Designing a minibinder against the response regulator RpfG

A helical surface that mixes oily side chains with charged ones poses a double problem: a binder must shield the first kind from water without stranding the second. The target here, the cyclic di-GMP phosphodiesterase response regulator RpfG from Bacillota, presents such a surface to a minibinder of 63 residues.

Target sequence: MLALSAIERRNYELFQNIIAKLLHRNIYHDIIESLVAALEAKDCYTCGHSERVAALTCELAGKLGIKGKELEDIHMAAHLHDIGKIGIPDNILNKSGKLLTDEWECIKTHPKIGFDILNKSNKLKNISDIVLCHHERWDGKGYIQGLSGKNIPLGSRIIAVCDSVDAMTSNRSYRKAMNFNECVNQIRFNKGVMFDPVIADCFLDNAVRFEKVIASFKKNINV

Starting binder: SEIERLLRQAIRREPNPYDRRFLRAILREADEEDQRANMRLFLALFPSPEQEETKREYDRIFG

Backbone model:
């Protein structure tokens, strides 16, 4: 652990510097997206997760009338929302059984780790804020800060719905994917609790479209 | 260039399609300094037996 920790810290700093440089230069789509995809592909349960969440997020933000720079920031934040998992030990991140309390507290730090990676540039403040808050809950029972309601950045509130939709409709180490109707029922049940009710309603009102988007992911397994 | 040659060799040696995708994205970069930095990142984050010779050669040339 001690010697590996030093090597891991040096790799982490290299990663931070390169990501900050790429995002600062606005030459980030292919490199950052492919890097994230490669990182996620190391585990069959995370393979393609961020690309799917980004696609869902872009669709949902569009239905909410978001465009221009704000849409671009939210879309990139969705690609990067789990980037902080690079700072979580693999034996915790990839554990197939039930997590101990301290292991769970470790995983819950990934939004802050992602924020720290991205917050190297003032130009990325909006993206890093969205990443920091993507596990906040509308009711204030989320993490890291326990923000509630409209104190949660809009992009974070959108990503929260899409992240949950992908999690429910994908196989996980601890359960099989739900069918889409079960996913819809979970979003409805958690409206105004975990999720912004306006954003949840937008998803629910457009469920046929989102079902098609989710179905399309099975056709894009070869990247 | 030396970095482009190494990137093409790494792509040929790489059986993982996602790692190949990232390597191809690196090769498409116009700036050779960026290619070097991103290849160093690749070798650090995605070590594999298939890339051991690539890593030795990278370190020899760009050390």
């Amino acid at each position: 652990m001690l010697a590996l920790s030093a090597i891991e810290r040096r790799n982490y700093e290299l990663f931070q510097n390169i990501i900050a440089k790429l995002l600062h230069r606005n030459i980030y789509h292919d490199i950052i997206e492919s890097l994230v995809a490669a990182l996620e592909a190391k585990d069959c349960y995370t393979c393609g997760h961020s690309e799917r969440v980004a696609a869902l997020t872009c669709e949902l933000a569009g239905k909410l009338g978001i465009k221009g720079k704000e849409l671009e920031d939210i879309h990139m934040a969705a690609h990067l929302h789990d980037i902080g998992k690079i700072g979580i030990p693999d034996n915790i991140l990839n554990k197939s059984g039930k997590l101990l309390t301290d292991e769970w507290e470790c995983i819950k730090t990934h939004p802050k780790i992602g924020f720290d990676i991205l917050n190297k540039s003032n130009k990325l403040k909006n993206i890093s804020d969205i990443v920091l808050c993507h596990h906040e809950r509308w009711d204030g029972k989320g993490y890291i800060q326990g923000l509630s309601g409209k104190n949660i950045p809009l992009g974070s509130r959108i990503i929260a719905v899409c992240d949950s939709v992908d999690a429910m409709t994908s196989n996980r180490s601890y359960r099989k994917a739900m069918n889409f109707n079960e996913c819809v029922n979970q979003i409805r049940f958690n409206k105004g609790v975990m999720f912004d009710p306006v954003i949840a309603d937008c998803f629910l009102d457009n469920a046929v479209r989102f079902e098609k988007v989710i179905a399309s992911f099975k056709k894009n397994i070869n990247v | 260039s030396e970095i482009e040659r190494l990137l093409r060799q790494a792509i040929r040696r790489e059986p993982n399609p996602y790692d190949r995708r990232f390597l191809r994205a690196i090769l498409r970069e116009a700036d050779e300094e960026d290619q070097r930095a991103n290849m160093r990142l690749f070798l650090a984050l995605f070590p594999s037996p298939e890339q051991e010779e690539t890593k030795r050669e990278y370190d020899r040339i760009f050390g």

All structures and effects on binding are computed from a model's assessment of the interface, not measured. Each variant is compared with the template, meaning the best design so far.

In the starting template, the binder's second helix lies along target residues 30 to 42, while its third helix reaches target Phe15, Ile18 and Arg25.

The variant Y18D+N38A comes out far behind in the prediction. Binder Tyr18, in the second helix, rests against target Ala37, Ala38, Ala41 and Cys47, whereas Asn38 in the third only grazes target Leu22 and Ile31. The variant has no reliable placement. Aspartate is probably a poor cover for that nonpolar patch, although the two replacements are not separated.

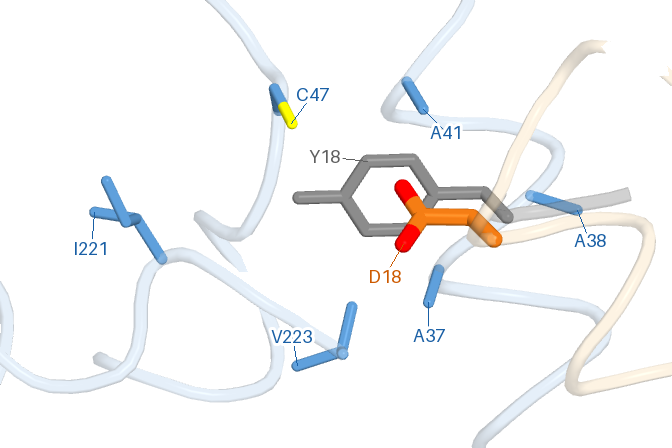
Y18D laid onto the template's pose near target Ala37, Ala38, Ala41 and Cys47, with the old side chain gray, the new orange and target residues blue. Dashes in these pictures mark polar contacts in a single prediction; the text counts only contacts that most of the models share.

A25Y+A44L scores far below the template. Binder Ala25 fits against target Asp30 and Ile31, while Ala44, in the third helix, has no regular partner. With both enlarged, the binding arrangement becomes uncertain, perhaps because position 25 lacks room for a ring.

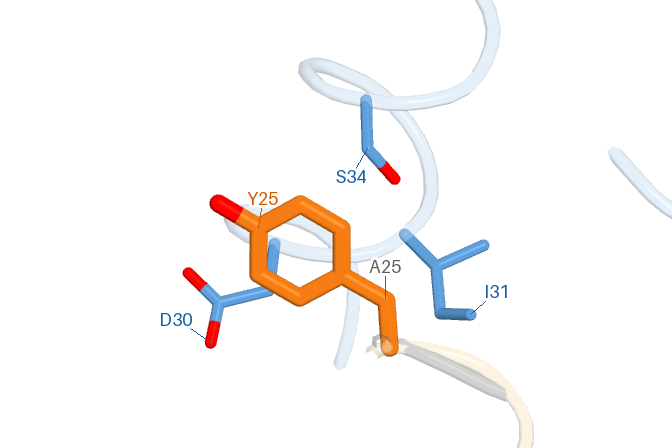
A25Y overlaid on the template's pose beside target Asp30, Ile31 and Ser34.

With R21L+A44V, the design falls far behind in the prediction. Binder Arg21, in the second helix, lies against target Ser34 and forms a salt bridge with target Glu51. Leucine cannot supply that charge, which may explain why no dependable complex emerges, though valine at the previously unengaged position 44 could contribute.

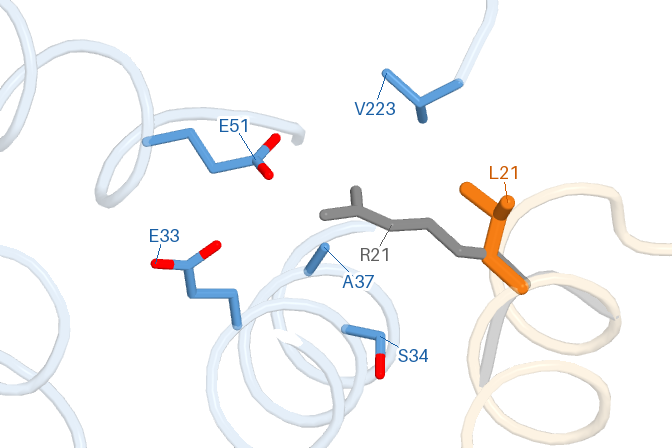
R21L on the template's pose, with target Ser34, Ala37 and Glu51.

The single replacement A37Y scores below the template. Binder Ala37, in the third helix, makes no consistent target contact, and the tyrosine variant cannot be placed with confidence. The ring may be too bulky, but the contacts do not establish a cause.

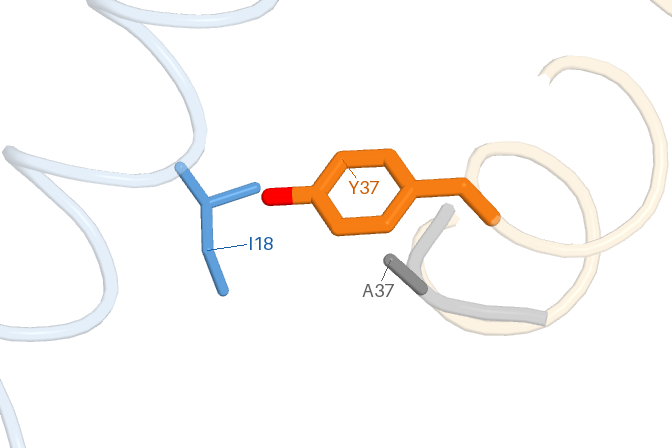
A37Y beside target Ile18.

E29H comes out ahead in the prediction and becomes the template. At the end of the binder's second helix, Glu29 touches target Ile31; histidine keeps that contact, and also leans on and hydrogen bonds to target Asp30. Exchanging a negative charge for a hydrogen-bond donor plausibly suits this acidic neighbor. Elsewhere, binder Arg28 loses its salt bridge to Asp30, but binder Asp31 gains a backbone hydrogen bond to target Tyr28. Target Lys21 now forms a salt bridge with binder Glu33 and meets binder Asp34.

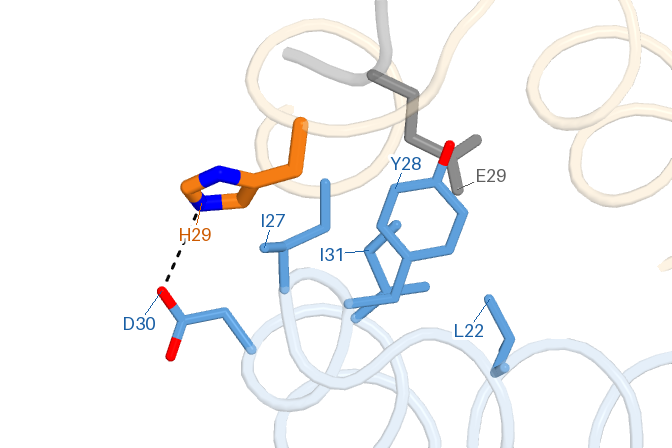
E29H among target Tyr28, Asp30 and Ile31.

R21Y+F22M scores far below this new template. It removes the arginine that pairs with target Glu51, along with the adjacent phenylalanine that covers target Ile31, Ser34 and Leu35. No trustworthy arrangement remains. Tyrosine lacks the charge and flexible methionine lacks the flat ring, so either could be responsible.

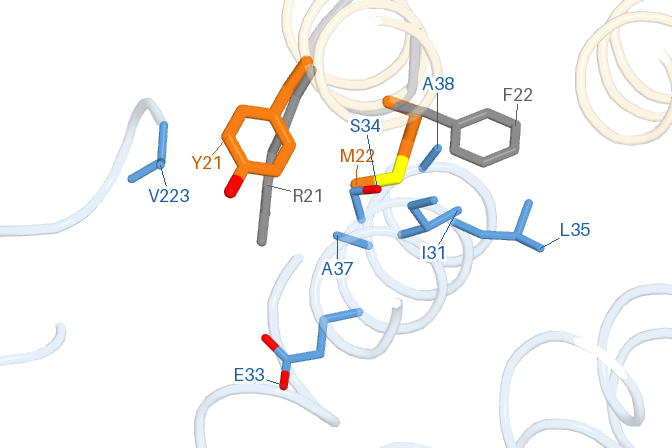
R21Y+F22M superimposed on the template's pose, with target Ile31, Ser34 and Leu35.

The prediction puts R21H+H29I far behind. Histidine at binder position 21 is short and mostly neutral, an unlikely substitute in the salt bridge to target Glu51. Isoleucine at 29 cannot reproduce the side-chain hydrogen bond to target Asp30. These are inferences, since the variant's own contacts are unresolved.

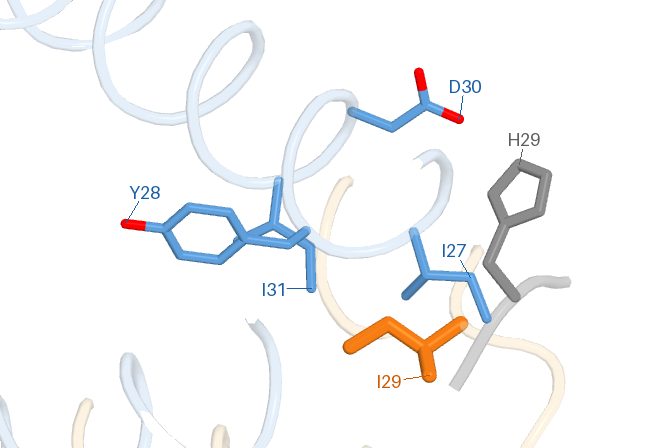
H29I near target Tyr28, Asp30 and Ile31.

Y18W+R40V scores far below the template. Binder Tyr18 occupies the target's alanine-rich patch, and binder Arg40, in the third helix, now rests on target Leu14. Tryptophan may be too large for the first site, or valine too short for the second; the model offers no firm geometry to decide between them.

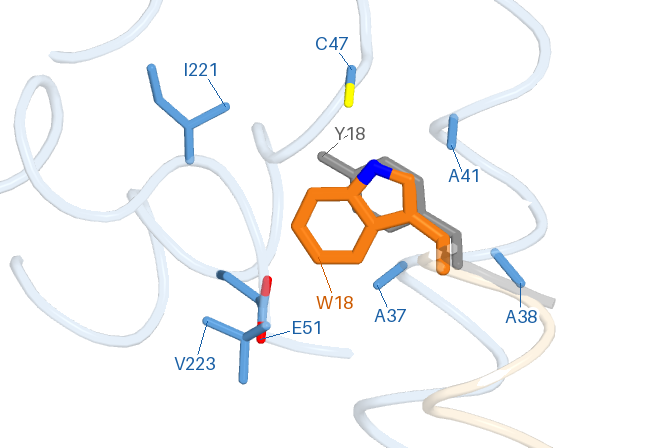
Y18W laid over the template's pose at target Ala37, Ala38, Ala41 and Cys47.

For A44E+L45G, the prediction lands far behind. Near the end of the binder's third helix, Ala44 only brushes target Asn11, but Leu45 sits against target Phe15. Glycine removes that nonpolar side chain and tends to loosen helices. This could account for the variant's uncertain placement, as might the added glutamate.

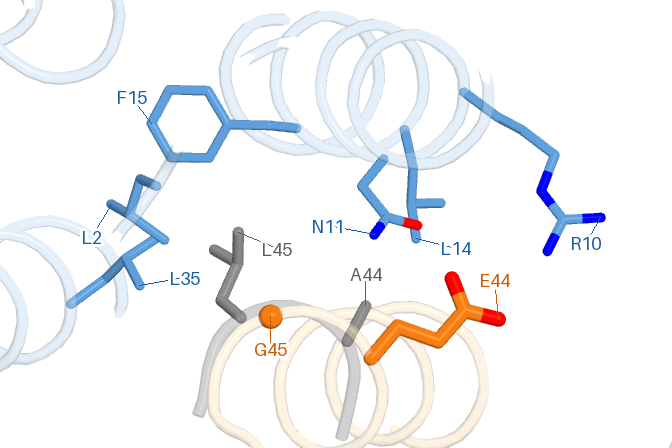
A44E+L45G on the template's pose, near target Asn11, Leu14 and Phe15.

R40S+L41I scores below the template. Serine gives up binder Arg40's contact with target Leu14. Binder Leu41 spans target Leu14, Phe15 and Ile18, whereas isoleucine meets Ile18 and Leu22. Binder Asp31 also loses its links to target Arg25 and Tyr28, and binder Glu33 its bridge to target Lys21. Side-chain shape here seems to influence how the third helix settles, though neither replacement is tested alone.

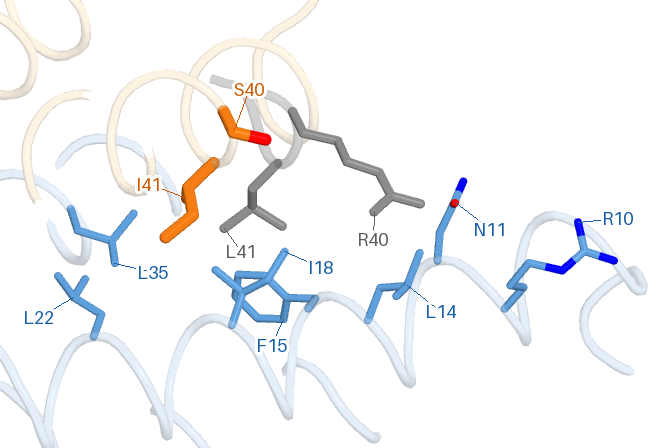
R40S+L41I with target Leu14, Phe15, Ile18 and Leu22.

A30F+D31Q comes out far behind in the prediction. In the loop between the binder's second and third helices, Ala30 lightly touches target Tyr28 and Ile31, while Asp31 makes a salt bridge to target Arg25 and a backbone hydrogen bond to Tyr28. The variant finds no convincing position. Phenylalanine may crowd the turn, and glutamine cannot preserve the charge pair.

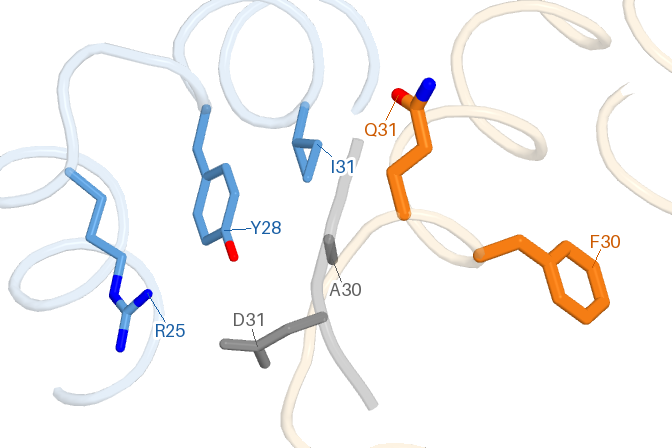
A30F+D31Q overlaid on the template's pose beside target Arg25, Tyr28 and Ile31.

The pair F22M+F46D scores far below the template. Binder Phe22 covers target Ile31, Ser34 and Leu35, and binder Phe46, just beyond the third helix, covers target Leu35, Ala38, Leu39 and Lys42. Removing both rings and introducing a charge probably dismantles the nonpolar center of the interface, consistent with the lack of a well-defined complex.

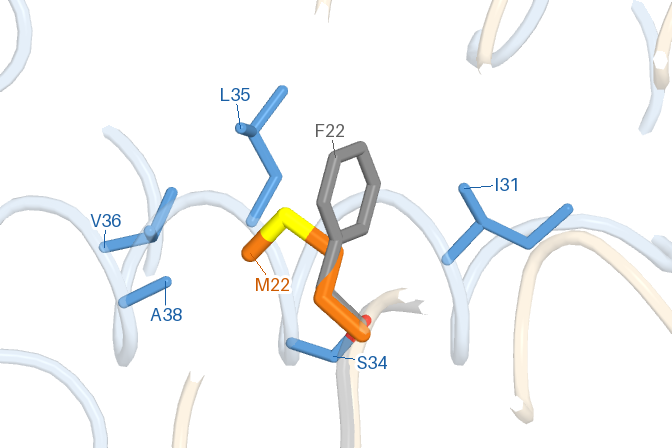
F22M on the template's pose against target Ile31, Ser34 and Leu35.

R21K+H29E ends up far behind in the prediction. Lysine retains the charge that binder Arg21 offers target Glu51, but has less reach. Glutamate replaces the hydrogen-bond partner of target Asp30 with a like charge, undoing the earlier gain. Because the starting design holds a pose with Glu29 and this variant has no secure one, lysine probably adds a penalty of its own.

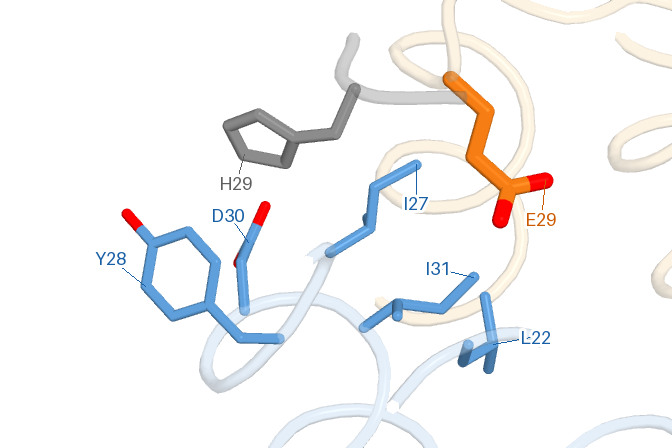
H29E beside target Tyr28, Asp30 and Ile31.

P15R+A37D scores above the template, and both replacements are carried forward. Binder position 15, in a loop, has no lasting target contact as proline or arginine. Binder Ala37 by now touches target Ile18, and aspartate keeps this contact while adding a salt bridge to target Lys21. A compact acid seems to suit this spot in a way that tyrosine does not, although an indirect effect of Arg15 remains possible.

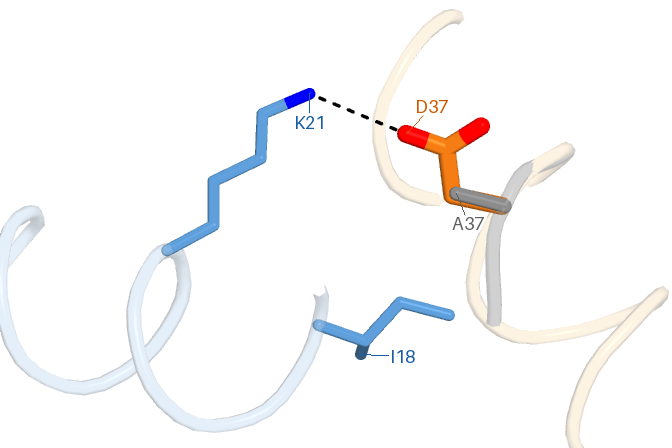
A37D with target Ile18 and Lys21.

D19S+L41E comes out far behind in the prediction. Binder Asp19, early in the second helix, pairs with target Lys42, while serine merely skims target Ala38. Glutamate at 41 leaves target Leu14 and Phe15 and lies against Ile18 and Leu22, probably a costly setting for a charge. The binder shifts: its Pro17 reaches target Val223, its Arg28 pairs with target Asp30, and its His29 meets target Tyr28. Meanwhile, its Asp31 and Glu33 lose their links to target Arg25, Tyr28 and Lys21.

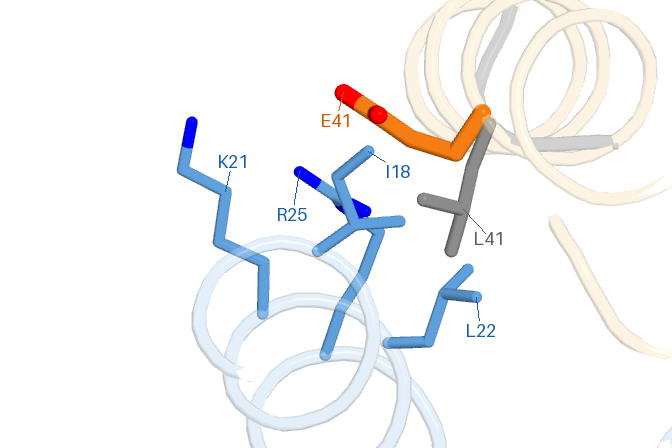
L41E, with the old binder laid onto the new pose, near target Ile18, Lys21, Leu22 and Arg25.

N16D+D19P scores above the template and takes its place. Binder Asn16, in the loop, grazes target Lys42, whereas aspartate has no steady partner. Proline at 19 surrenders the salt bridge to Lys42 and only brushes target Ala38, but binder Leu45 gains a backbone hydrogen bond to that lysine. Aspartate can cap a helix and proline often suits its first turn, so together they may stabilize the second helix. The bridge appears dispensable here, which suggests that L41E is the larger problem in the preceding variant.

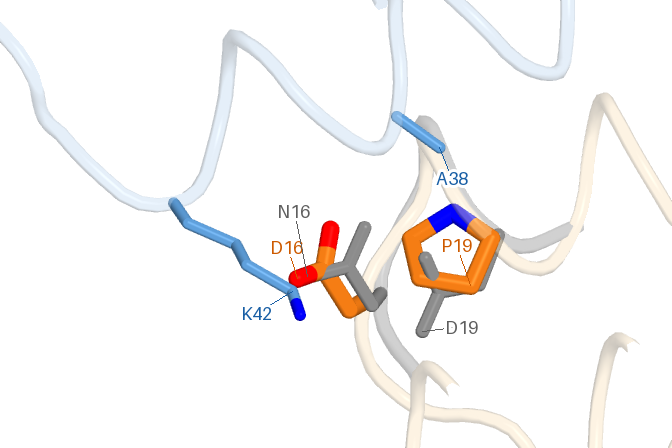
N16D+D19P near target Ala38 and Lys42.

R21E+I26Y falls far behind in the prediction. Reversing the charge of binder Arg21 likely turns attraction to target Glu51 into repulsion. Tyrosine also adds bulk in the second helix, where Ile26 scarcely reaches target Ile31. The complex is too uncertain to show the new contacts.

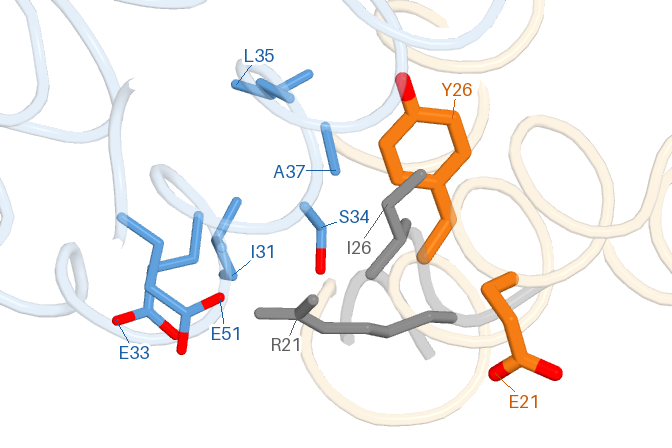
R21E+I26Y with target Ile31, Ser34 and Glu51.

The best design overall therefore carries P15R+N16D+D19P+E29H+A37D. It scores far above the starting binder, and its interface is predicted with confidence.

Final binder: SEIERLLRQAIRRERDPYPRRFLRAILRHADEEDQRDNMRLFLALFPSPEQEETKREYDRIFG

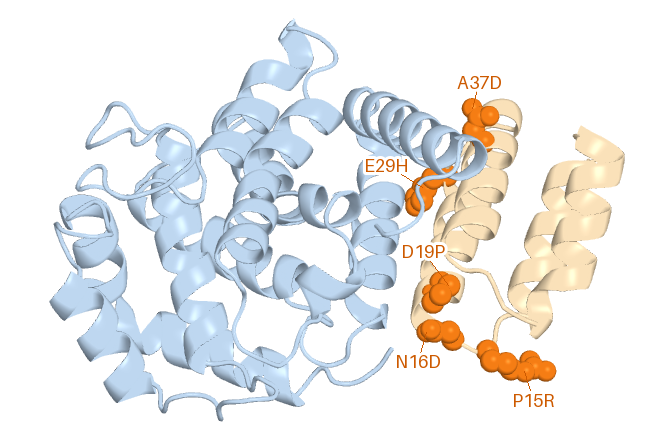
The final complex, with the target pale blue, the binder pale orange and side chains that differ from the start as orange spheres.

Against this target, the predictions favor a nonpolar center: binder Tyr18 on the target's alanine-rich patch, binder Phe22 and Phe46 around target Leu35, and binder Leu41 and Leu45 against target Phe15. Around it they favor matched polar partners, with arginine at 21 for target Glu51, histidine at 29 for target Asp30, and acids at 31, 33, 34 and 37 for target Lys21 and Arg25. Aspartate at 16 with proline at 19 suits the start of the binder's second helix.

The predictions disfavor a bulky ring at binder position 37. On the less certain evidence of paired replacements, they also argue against exchanging Arg21 or the central aromatic residues, enlarging Ala25 or Ala30, and putting acids or glycine in the nonpolar center.